# A nanobody against the helix and strand surface of citrate lyase holo-[acyl-carrier protein] synthase

The surface covered by the binder consists of a helix, the loop that follows it and the edge of a neighbouring strand. It belongs to citrate lyase holo-[acyl-carrier protein] synthase from Ligilactobacillus, and the binder is a nanobody (VHH) of 121 residues. All structures here are computed, and the effect of each mutation is inferred from the predicted interface rather than measured.

Target sequence: MVSRLFATGQPQTIQDVLANKDRRAARQGELCSRFPEQTIVNLKLNIPGPIKNNPELQEMFNLGSQELLNRLLEGRADTLIWQNTWDEPTGDELFLVLDQDLMKVKQLTTKFEEEFELGRLFDADVLSQQTQDKPVSRSVLGLPSRKCFICSRPAKECARSRRHSVEDLQQAISLAWAQLKADN

Starting nanobody: QVQLVESGGGLVQAGGSLRLSCAASGFTRNVLYAAWYRQAPGKEREWVAAILELFNLRRYADSVKGRFTISRDNAKNTVYLQMNSLKPEDTAVYYCNVRMQEEEDFIENYWGQGTQVTVSA

Co-folded model of the target and the binder:
Amino acid sequence: MVSRLFATGQPQTIQDVLANKDRRAARQGELCSRFPEQTIVNLKLNIPGPIKNNPELQEMFNLGSQELLNRLLEGRADTLIWQNTWDEPTGDELFLVLDQDLMKVKQLTTKFEEEFELGRLFDADVLSQQTQDKPVSRSVLGLPSRKCFICSRPAKECARSRRHSVEDLQQAISLAWAQLKADN
Amino acid sequence: QVQLVESGGGLVQAGGSLRLSCAASGFTRNVLYAAWYRQAPGKEREWVAAILELFNLRRYADSVKGRFTISRDNAKNTVYLQMNSLKPEDTAVYYCNVRMQEEEDFIENYWGQGTQVTVSA
């Protein structure tokens, strides 16, 4: 059964995804150069299959964006220096420039990924010029790899082995999304 | 040219309430957030509350959470700070701030002149 969450949108190829990855890396480098003393956060969805964006997925992204912003700016909204959003067929993205300590930001983004109901569907990259314009790994916090959305295995190992079909992953995500909306 | 004018300050007894207003005039676009800051005698200016353009997200300093509410009336280009359960520690000059951002350009800050709030014991 194709869930409503993945029913519409422009299918994306691997070439489309790789081109977007290159654009993202260039943007991250530009931001680190422009804001050399600041911490950069880049939020995006990490979801299976060729449909990466549609109105329902935008709603999901916006809910996660609000949750992340609530956490990052709790008691410190004056630290928000700059922001921008992308609305692309490869997915919505949020870029933030924060006057906050990089390691504290990484702790907060990791908590977001672990504690928000759909947090494991998000990549919240944290970087700065001091990290050579590259996102830092959660391993710098001494934490294990991100868990698969369906099971307790590391997400990268689960994906590499193709342990779950795209359809199974999409169904699990669709059920979690329906539950989150019902709880609002 | 953007101007910010605060009003609503005054003298109030502890436990009382005040509502501050910040009326904006002139051209305003690409707003990142609107905020209130305060400065007590002998202290540095500190952030109190903000309302972000993105999602109309409202955030508060710990010292005022639960007592103050920031809001916005876009039709009037006015930002409000509702201050309840006021304490003598809230005594300060309150400043309105609007931070503006062009997409690929520089960031601009605009400040009001401030309005005095005095909370007596």

Numbering is sequential along each chain and follows no antibody scheme. Target residues are labelled as such, and all others belong to the binder. Of the three binding loops, CDR2 initially lies along the target helix around L69, while CDR1 and CDR3 meet the target segment from D78 to Q83. Each round modifies the running best, at first the starting nanobody, and is compared with it.

## The core around target L69 and L80

Round 1 introduces Y33->S in CDR1. Once this mutation is made, the binder is predicted to grip the target far more loosely than the running best does. Y33 rests against target D78, and the serine variant cannot be placed reliably. Serine keeps a hydroxyl but lacks the ring, so it is probably too short to fill this space. Y33 is retained.

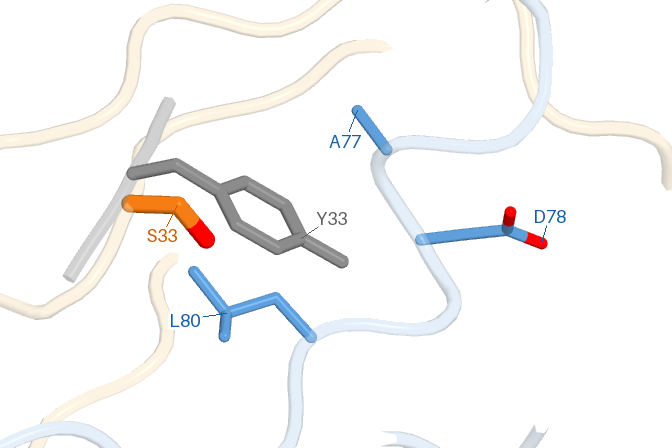
Y33->S is shown with the old side chain in gray, the new one in orange and target A77, D78 and L80 in blue. Here and below, any dashes link polar atoms that lie close in one sampled model; some don't hold up in repeat predictions, and the text doesn't count them.

For round 2, L52->F in CDR2, the prediction is a large setback. L52 sits against target L80, whereas phenylalanine leaves the complex without a dependable arrangement. Both side chains are hydrophobic, which suggests that the larger, rigid ring is a poor fit. Leucine stays.

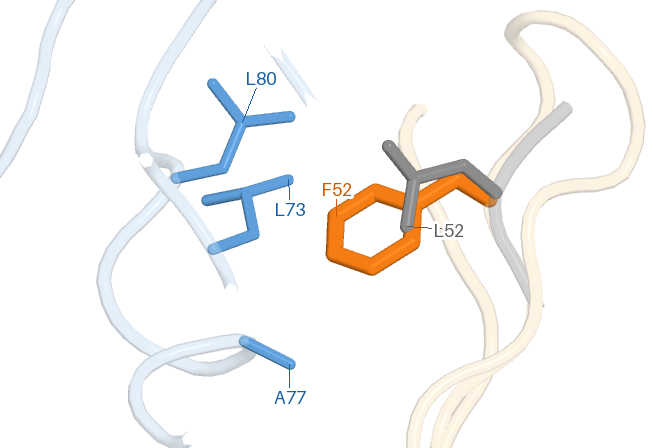
L52->F is shown beside target L73, A77 and L80.

In round 3, Y33->F, F55->G and Q101->L together render the modelled binder much less sticky toward the target. Beforehand, Y33 touches target D78, F55 covers target N62, S65, Q66 and L69, and Q101 engages target W82 and the Q83 backbone. The variant has no trustworthy placement and is discarded. It loses a hydroxyl, an aromatic side chain and an amide at once, so this round cannot apportion the blame.

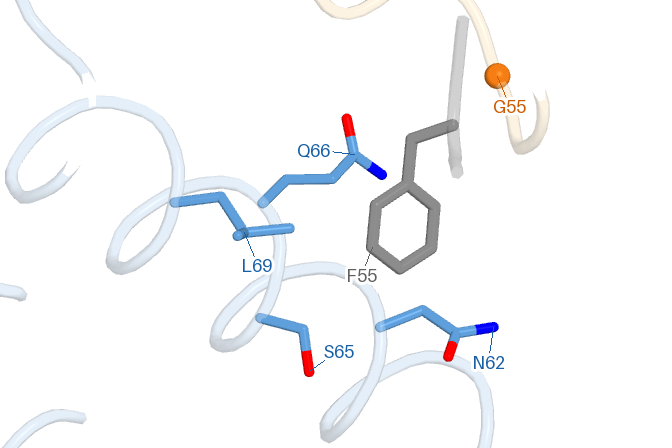
F55->G is shown near target N62, S65, Q66 and L69, with the variant laid onto the earlier design's pose.

## CDR3 and the strand edge

Against the running best, I107->T in round 4 is computed to bind better. I107 leans on target W82, while the smaller threonine only grazes target I81. Elsewhere, L32 reaches target W82, Y37 hydrogen bonds to target D78, and R99 exchanges its bonds to the backbone of target D78 and L80 for contact with target I81. A small polar residue may suit an exposed strand edge, although the benefit could lie in these wider shifts. T107 is carried forward.

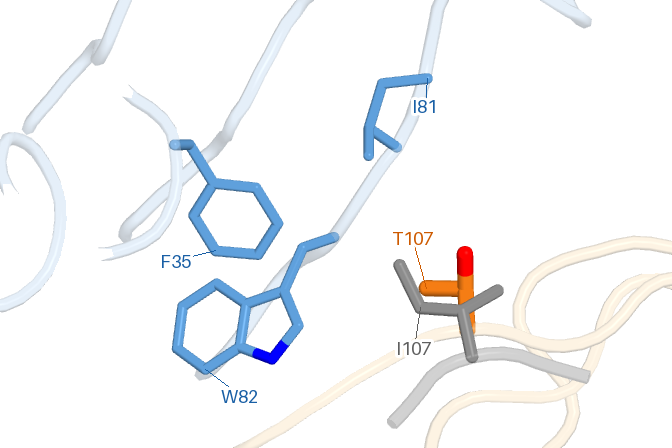
I107->T is shown with target F35, I81 and W82.

Round 5 concerns Q101->L alone. It is predicted to hurt binding severely. Q101 lies against target W82 and hydrogen bonds to the backbone of target Q83; with leucine, no convincing complex emerges. Leucine is similar in size but its side chain cannot hydrogen bond, so the amide is probably what matters. Q101 is kept.

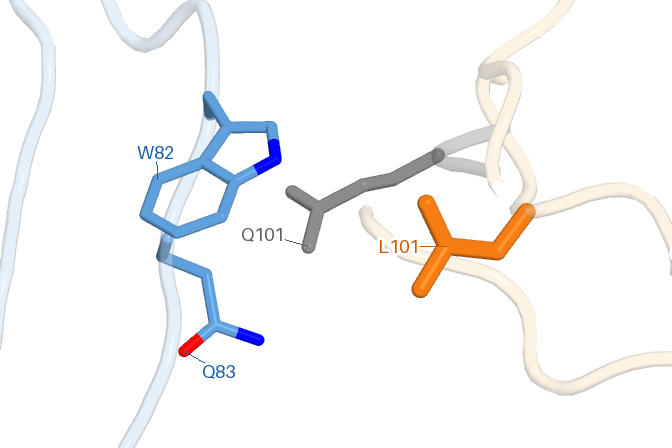
Q101->L is shown beside target W82 and Q83, with the variant superposed on the earlier design's pose.

Round 6 combines N30->R, E103->P and N109->D. With these in place, the binder is expected to hold the target more tightly than the running best does. E103 only brushes target N84, whereas P103 settles against it and hydrogen bonds through its backbone to target R34. Positions 30 and 109 make no consistent contact before or after.

R99 recovers its bonds to the target backbone and the E102 backbone bonds to target W82, while Y33 and Y37 let go of target D78. Proline may stiffen CDR3 in a useful shape, but no mutation is isolated here. All three are carried forward.

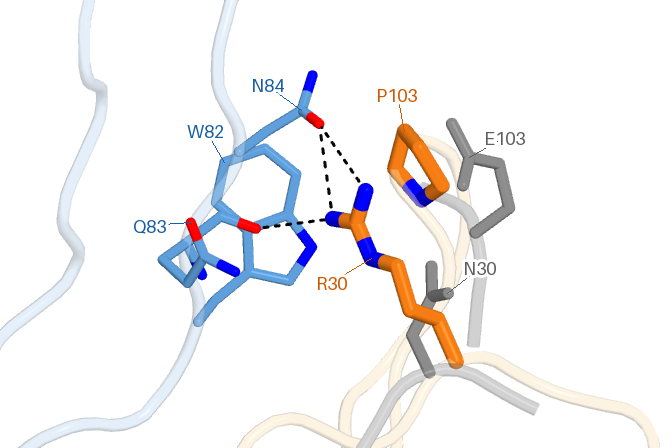
E103->P and N30->R are shown with target W82, Q83 and N84.

## The helices facing CDR2 and CDR3

The computed result of round 7, L54->Q, is a major setback. L54 makes a hydrophobic contact with target L69, and the glutamine variant finds no well-defined position on the target. A polar amide is costly to bury against leucine, which offers it no side-chain hydrogen bond, and this plausibly explains the loss. L54 stays.

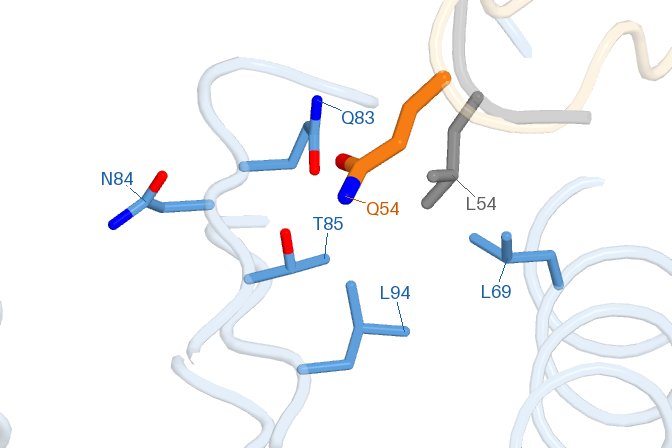
L54->Q is shown among target L69, Q83, N84, T85 and L94, with the variant laid onto the earlier design's pose.

In round 8, E104->G leaves the binder less sticky in the prediction. E104 forms a salt bridge with target R27, although it also lies near the like charge of target E30. G104 instead makes a backbone hydrogen bond to target R34. D105 takes over the bridge and touches target R34 and F35, but E102 loses its bond to target W82. The added flexibility of glycine may outweigh the replacement contacts, and E104 is retained.

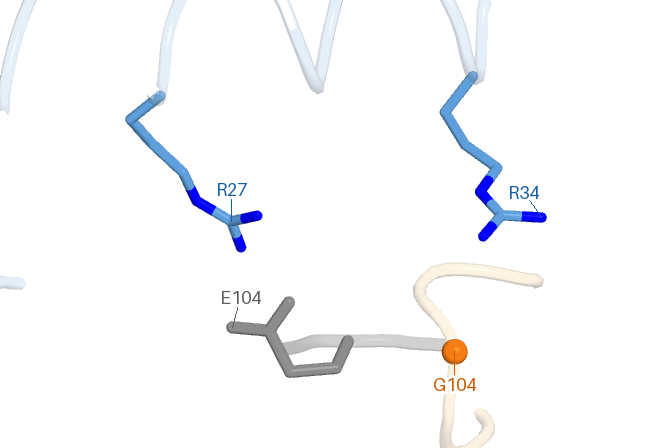
E104->G is shown with target R27 and R34.

Relative to the running best, L57->V in round 9 is predicted to bind worse. L57 rests on target L69, while valine merely skims target Q66, L69 and N70. Some packing appears elsewhere, but the salt bridge between K65 and target E74 is lost. Valine, one carbon shorter, seems to lack the reach this helix requires, and it is not adopted.

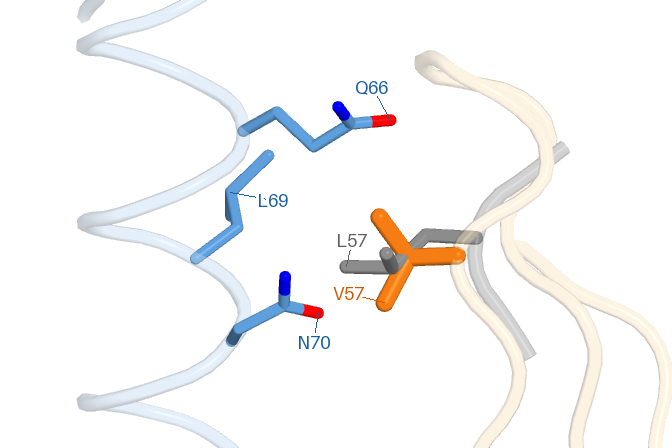
L57->V is shown against target Q66, L69 and N70.

## The target loop and its flanks

Round 10 turns to Y33->W. The mutation is expected to weaken binding. In the running best, Y33 now contacts target L80. Tryptophan spreads over target A77, D78 and L80 and hydrogen bonds to the backbone of target A77 and L80. However, framework W47 loses target A77 and D78, and R59 also loses target A77. The larger ring may gain its contacts at its neighbours' expense, and Y33 remains.

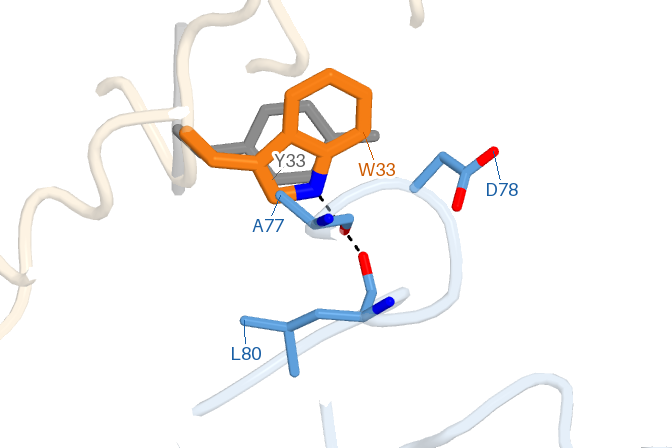
Y33->W is shown with target A77, D78 and L80.

Once Y33->H, L57->K and T107->R are made in round 11, the modelled grip is far looser than that of the running best. The original residues contact target L80, L69 and the I81 backbone respectively, the last through a hydrogen bond. The variant cannot be positioned with confidence and is dropped. Added polarity beside the target leucines and a bulky arginine at the strand edge are possible causes, but they cannot be separated.

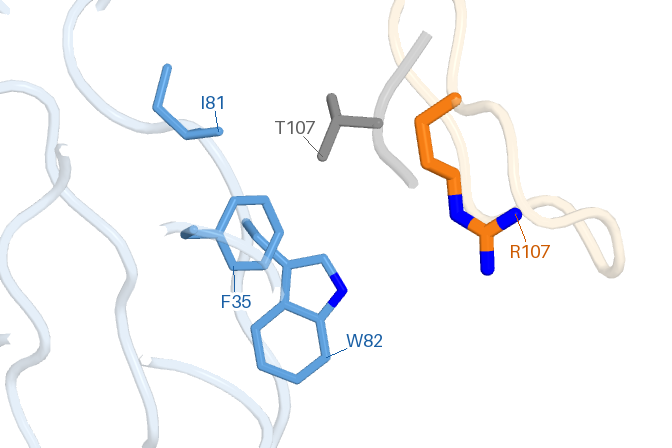
T107->R is shown near target F35, I81 and W82, with the variant superposed on the earlier design's pose.

## CDR2 along the helix

Round 12, F55->R, amounts to a large predicted setback. The F55 ring lies across target N62, S65, Q66 and L69, and no reliable binding geometry results with arginine. These target residues are uncharged, so arginine presumably sacrifices the ring's packing without finding a salt bridge there. F55 is kept.

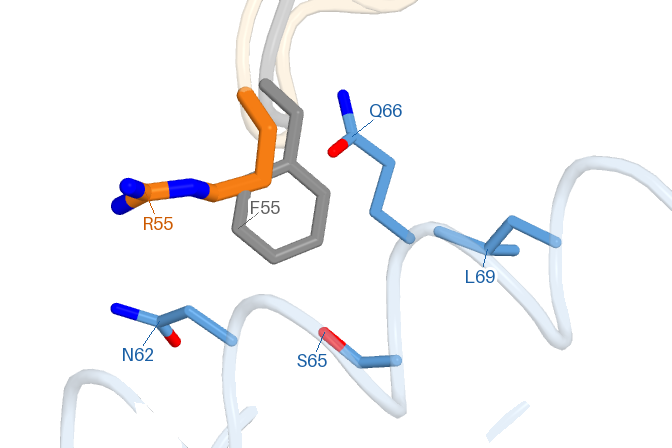
F55->R is shown over target N62, S65, Q66 and L69.

In round 13, L52->I is computed to make the binder stickier toward the target. Leucine touches target L73 and L80, and isoleucine here keeps only the former. Meanwhile Y33 regains target D78, W47 meets target R76 and the D105 backbone bonds to target W82. Taken with the phenylalanine result, this suggests a site for a medium aliphatic residue, where branching nearer the backbone may help neighbours settle. I52 is carried forward.

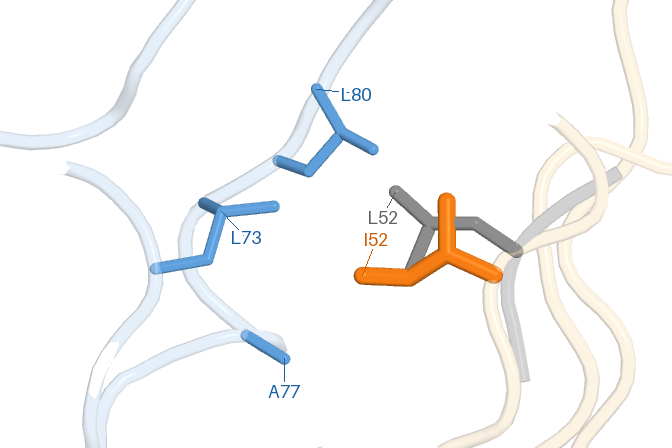
L52->I is shown beside target L73, A77 and L80.

Compared with the running best, F55->H in round 14 gives worse predicted binding. Histidine still covers target N62, S65 and Q66, and it adds hydrogen bonds to target S65 and the Q66 backbone. It no longer reaches target L69, however, and W47 and R59 also lose packing. A ring appears to preserve the placement better than arginine does, but the polar bonds seem not to replace the hydrophobic contact. F55 stays.

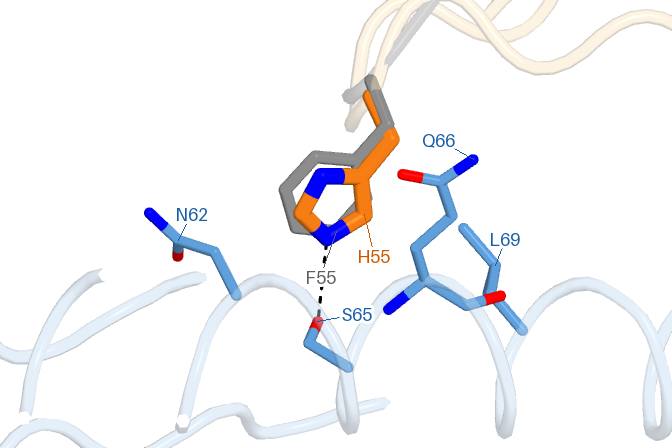
F55->H is shown with target N62, S65, Q66 and L69.

## CDR1 and the rim of the interface

Round 15 examines L32->I. It is predicted to impair binding. L32 spans target L80, I81 and Q83, whereas isoleucine touches only the last. New contacts arise, including a hydrogen bond from E53 to target Q83, but R59 loses its bond to the backbone of target N70, and R30 loses one it has by now formed to the backbone of target Q83. The branching that suits position 52 probably covers this strand less well, and L32 is retained.

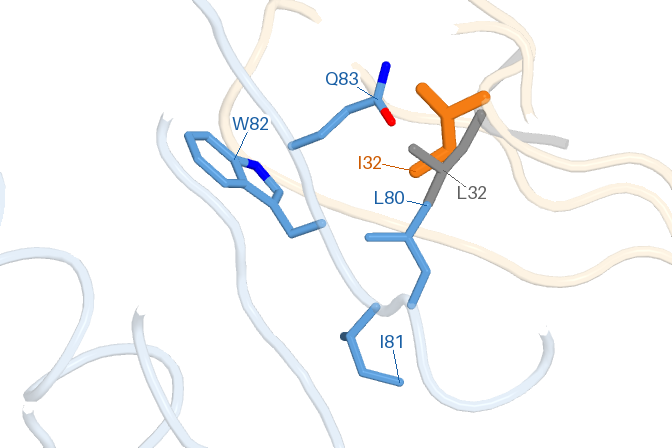
L32->I is shown along target L80, I81, W82 and Q83.

With A34->M made in round 16, the binder is expected to grip more tightly than the running best does. Neither residue contacts the target consistently, and the only change at the interface is the loss of the bond from R30 to the backbone of target Q83. The contacts do not explain the gain, though methionine might support CDR1 from within the nanobody. M34 is carried forward.

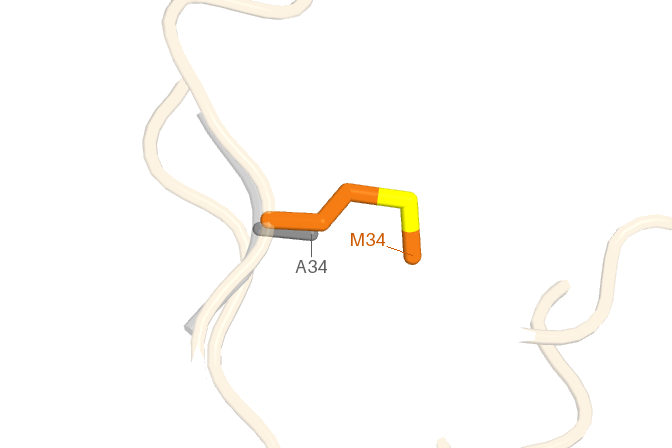
A34->M is shown with no target residue close enough to be drawn.

For round 17, which combines L57->N, P103->Y and E104->W, the computed outcome is a setback. N57 keeps contact with target L69 and hydrogen bonds to target N70, but L54 and F55 lose target L69 and I52 loses target L73. Y103 trades proline's contacts with target R27, R34 and N84 for a backbone bond to target W82. W104 lies against target R27, R34 and W82 but gives up the salt bridge. Either loop could account for the decline, and none of the mutations is kept.

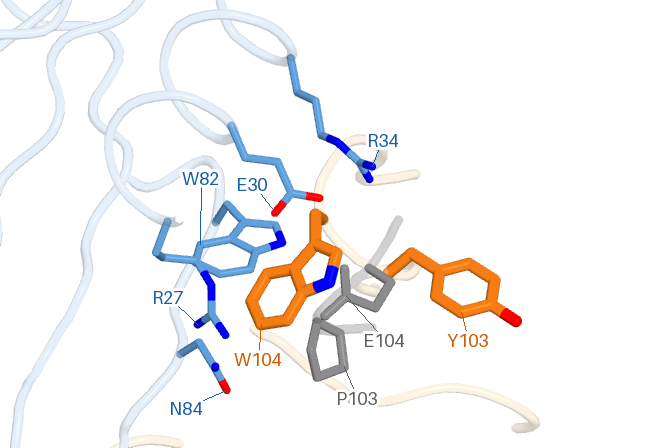
E104->W and P103->Y are shown with target R27, E30, R34, W82 and N84.

## The interface as a whole

The overall best is the design from round 16, carrying N30->R, A34->M, L52->I, E103->P, I107->T and N109->D. It is predicted to bind far better than the starting nanobody, and its interface is modelled with confidence.

Final nanobody: QVQLVESGGGLVQAGGSLRLSCAASGFTRRVLYMAWYRQAPGKEREWVAAIIELFNLRRYADSVKGRFTISRDNAKNTVYLQMNSLKPEDTAVYYCNVRMQEPEDFTEDYWGQGTQVTVSA

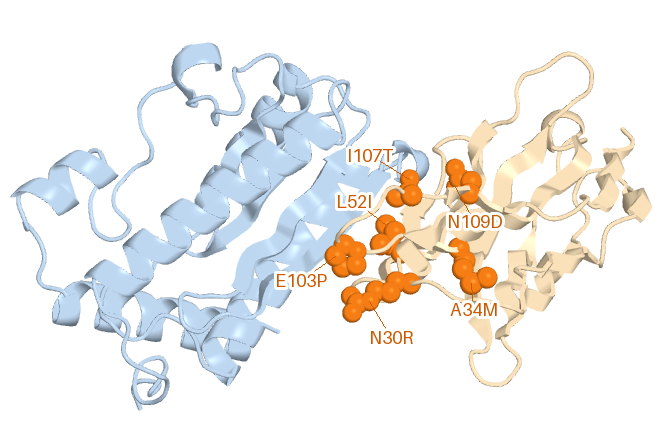
The whole final complex is shown with the target in pale blue, the binder in pale orange and the side chains that differ from the start as orange spheres.

On the helix, the predictions favor closely fitted hydrophobic side chains: L54, F55 and L57 around target L69, and I52 between target L73 and L80. Beside them, they favor leucine at 32 and tyrosine at 33. W47 covers the target from G75 to D78, R59 and K65 pair with target E74, and R99 bonds to the backbone of target D78 and L80, although these binder positions are untested.

Along the strand edge, the predictions favor polar side chains that can bond to the target backbone, namely glutamine at 101 and threonine at 107. They also favor glutamate at 104, facing target R27, and methionine at 34, away from direct contact. P103, R30 and D109 are supported only as a group.

The changes to avoid are polar or charged residues at 54 and 55, a shorter side chain at 57, a bulky ring at 52, serine or tryptophan at 33, isoleucine at 32, loss of the amide at 101 and glycine at 104. Across this surface, the predictions favor preserving the shared hydrophobic packing over adding contacts at a single position.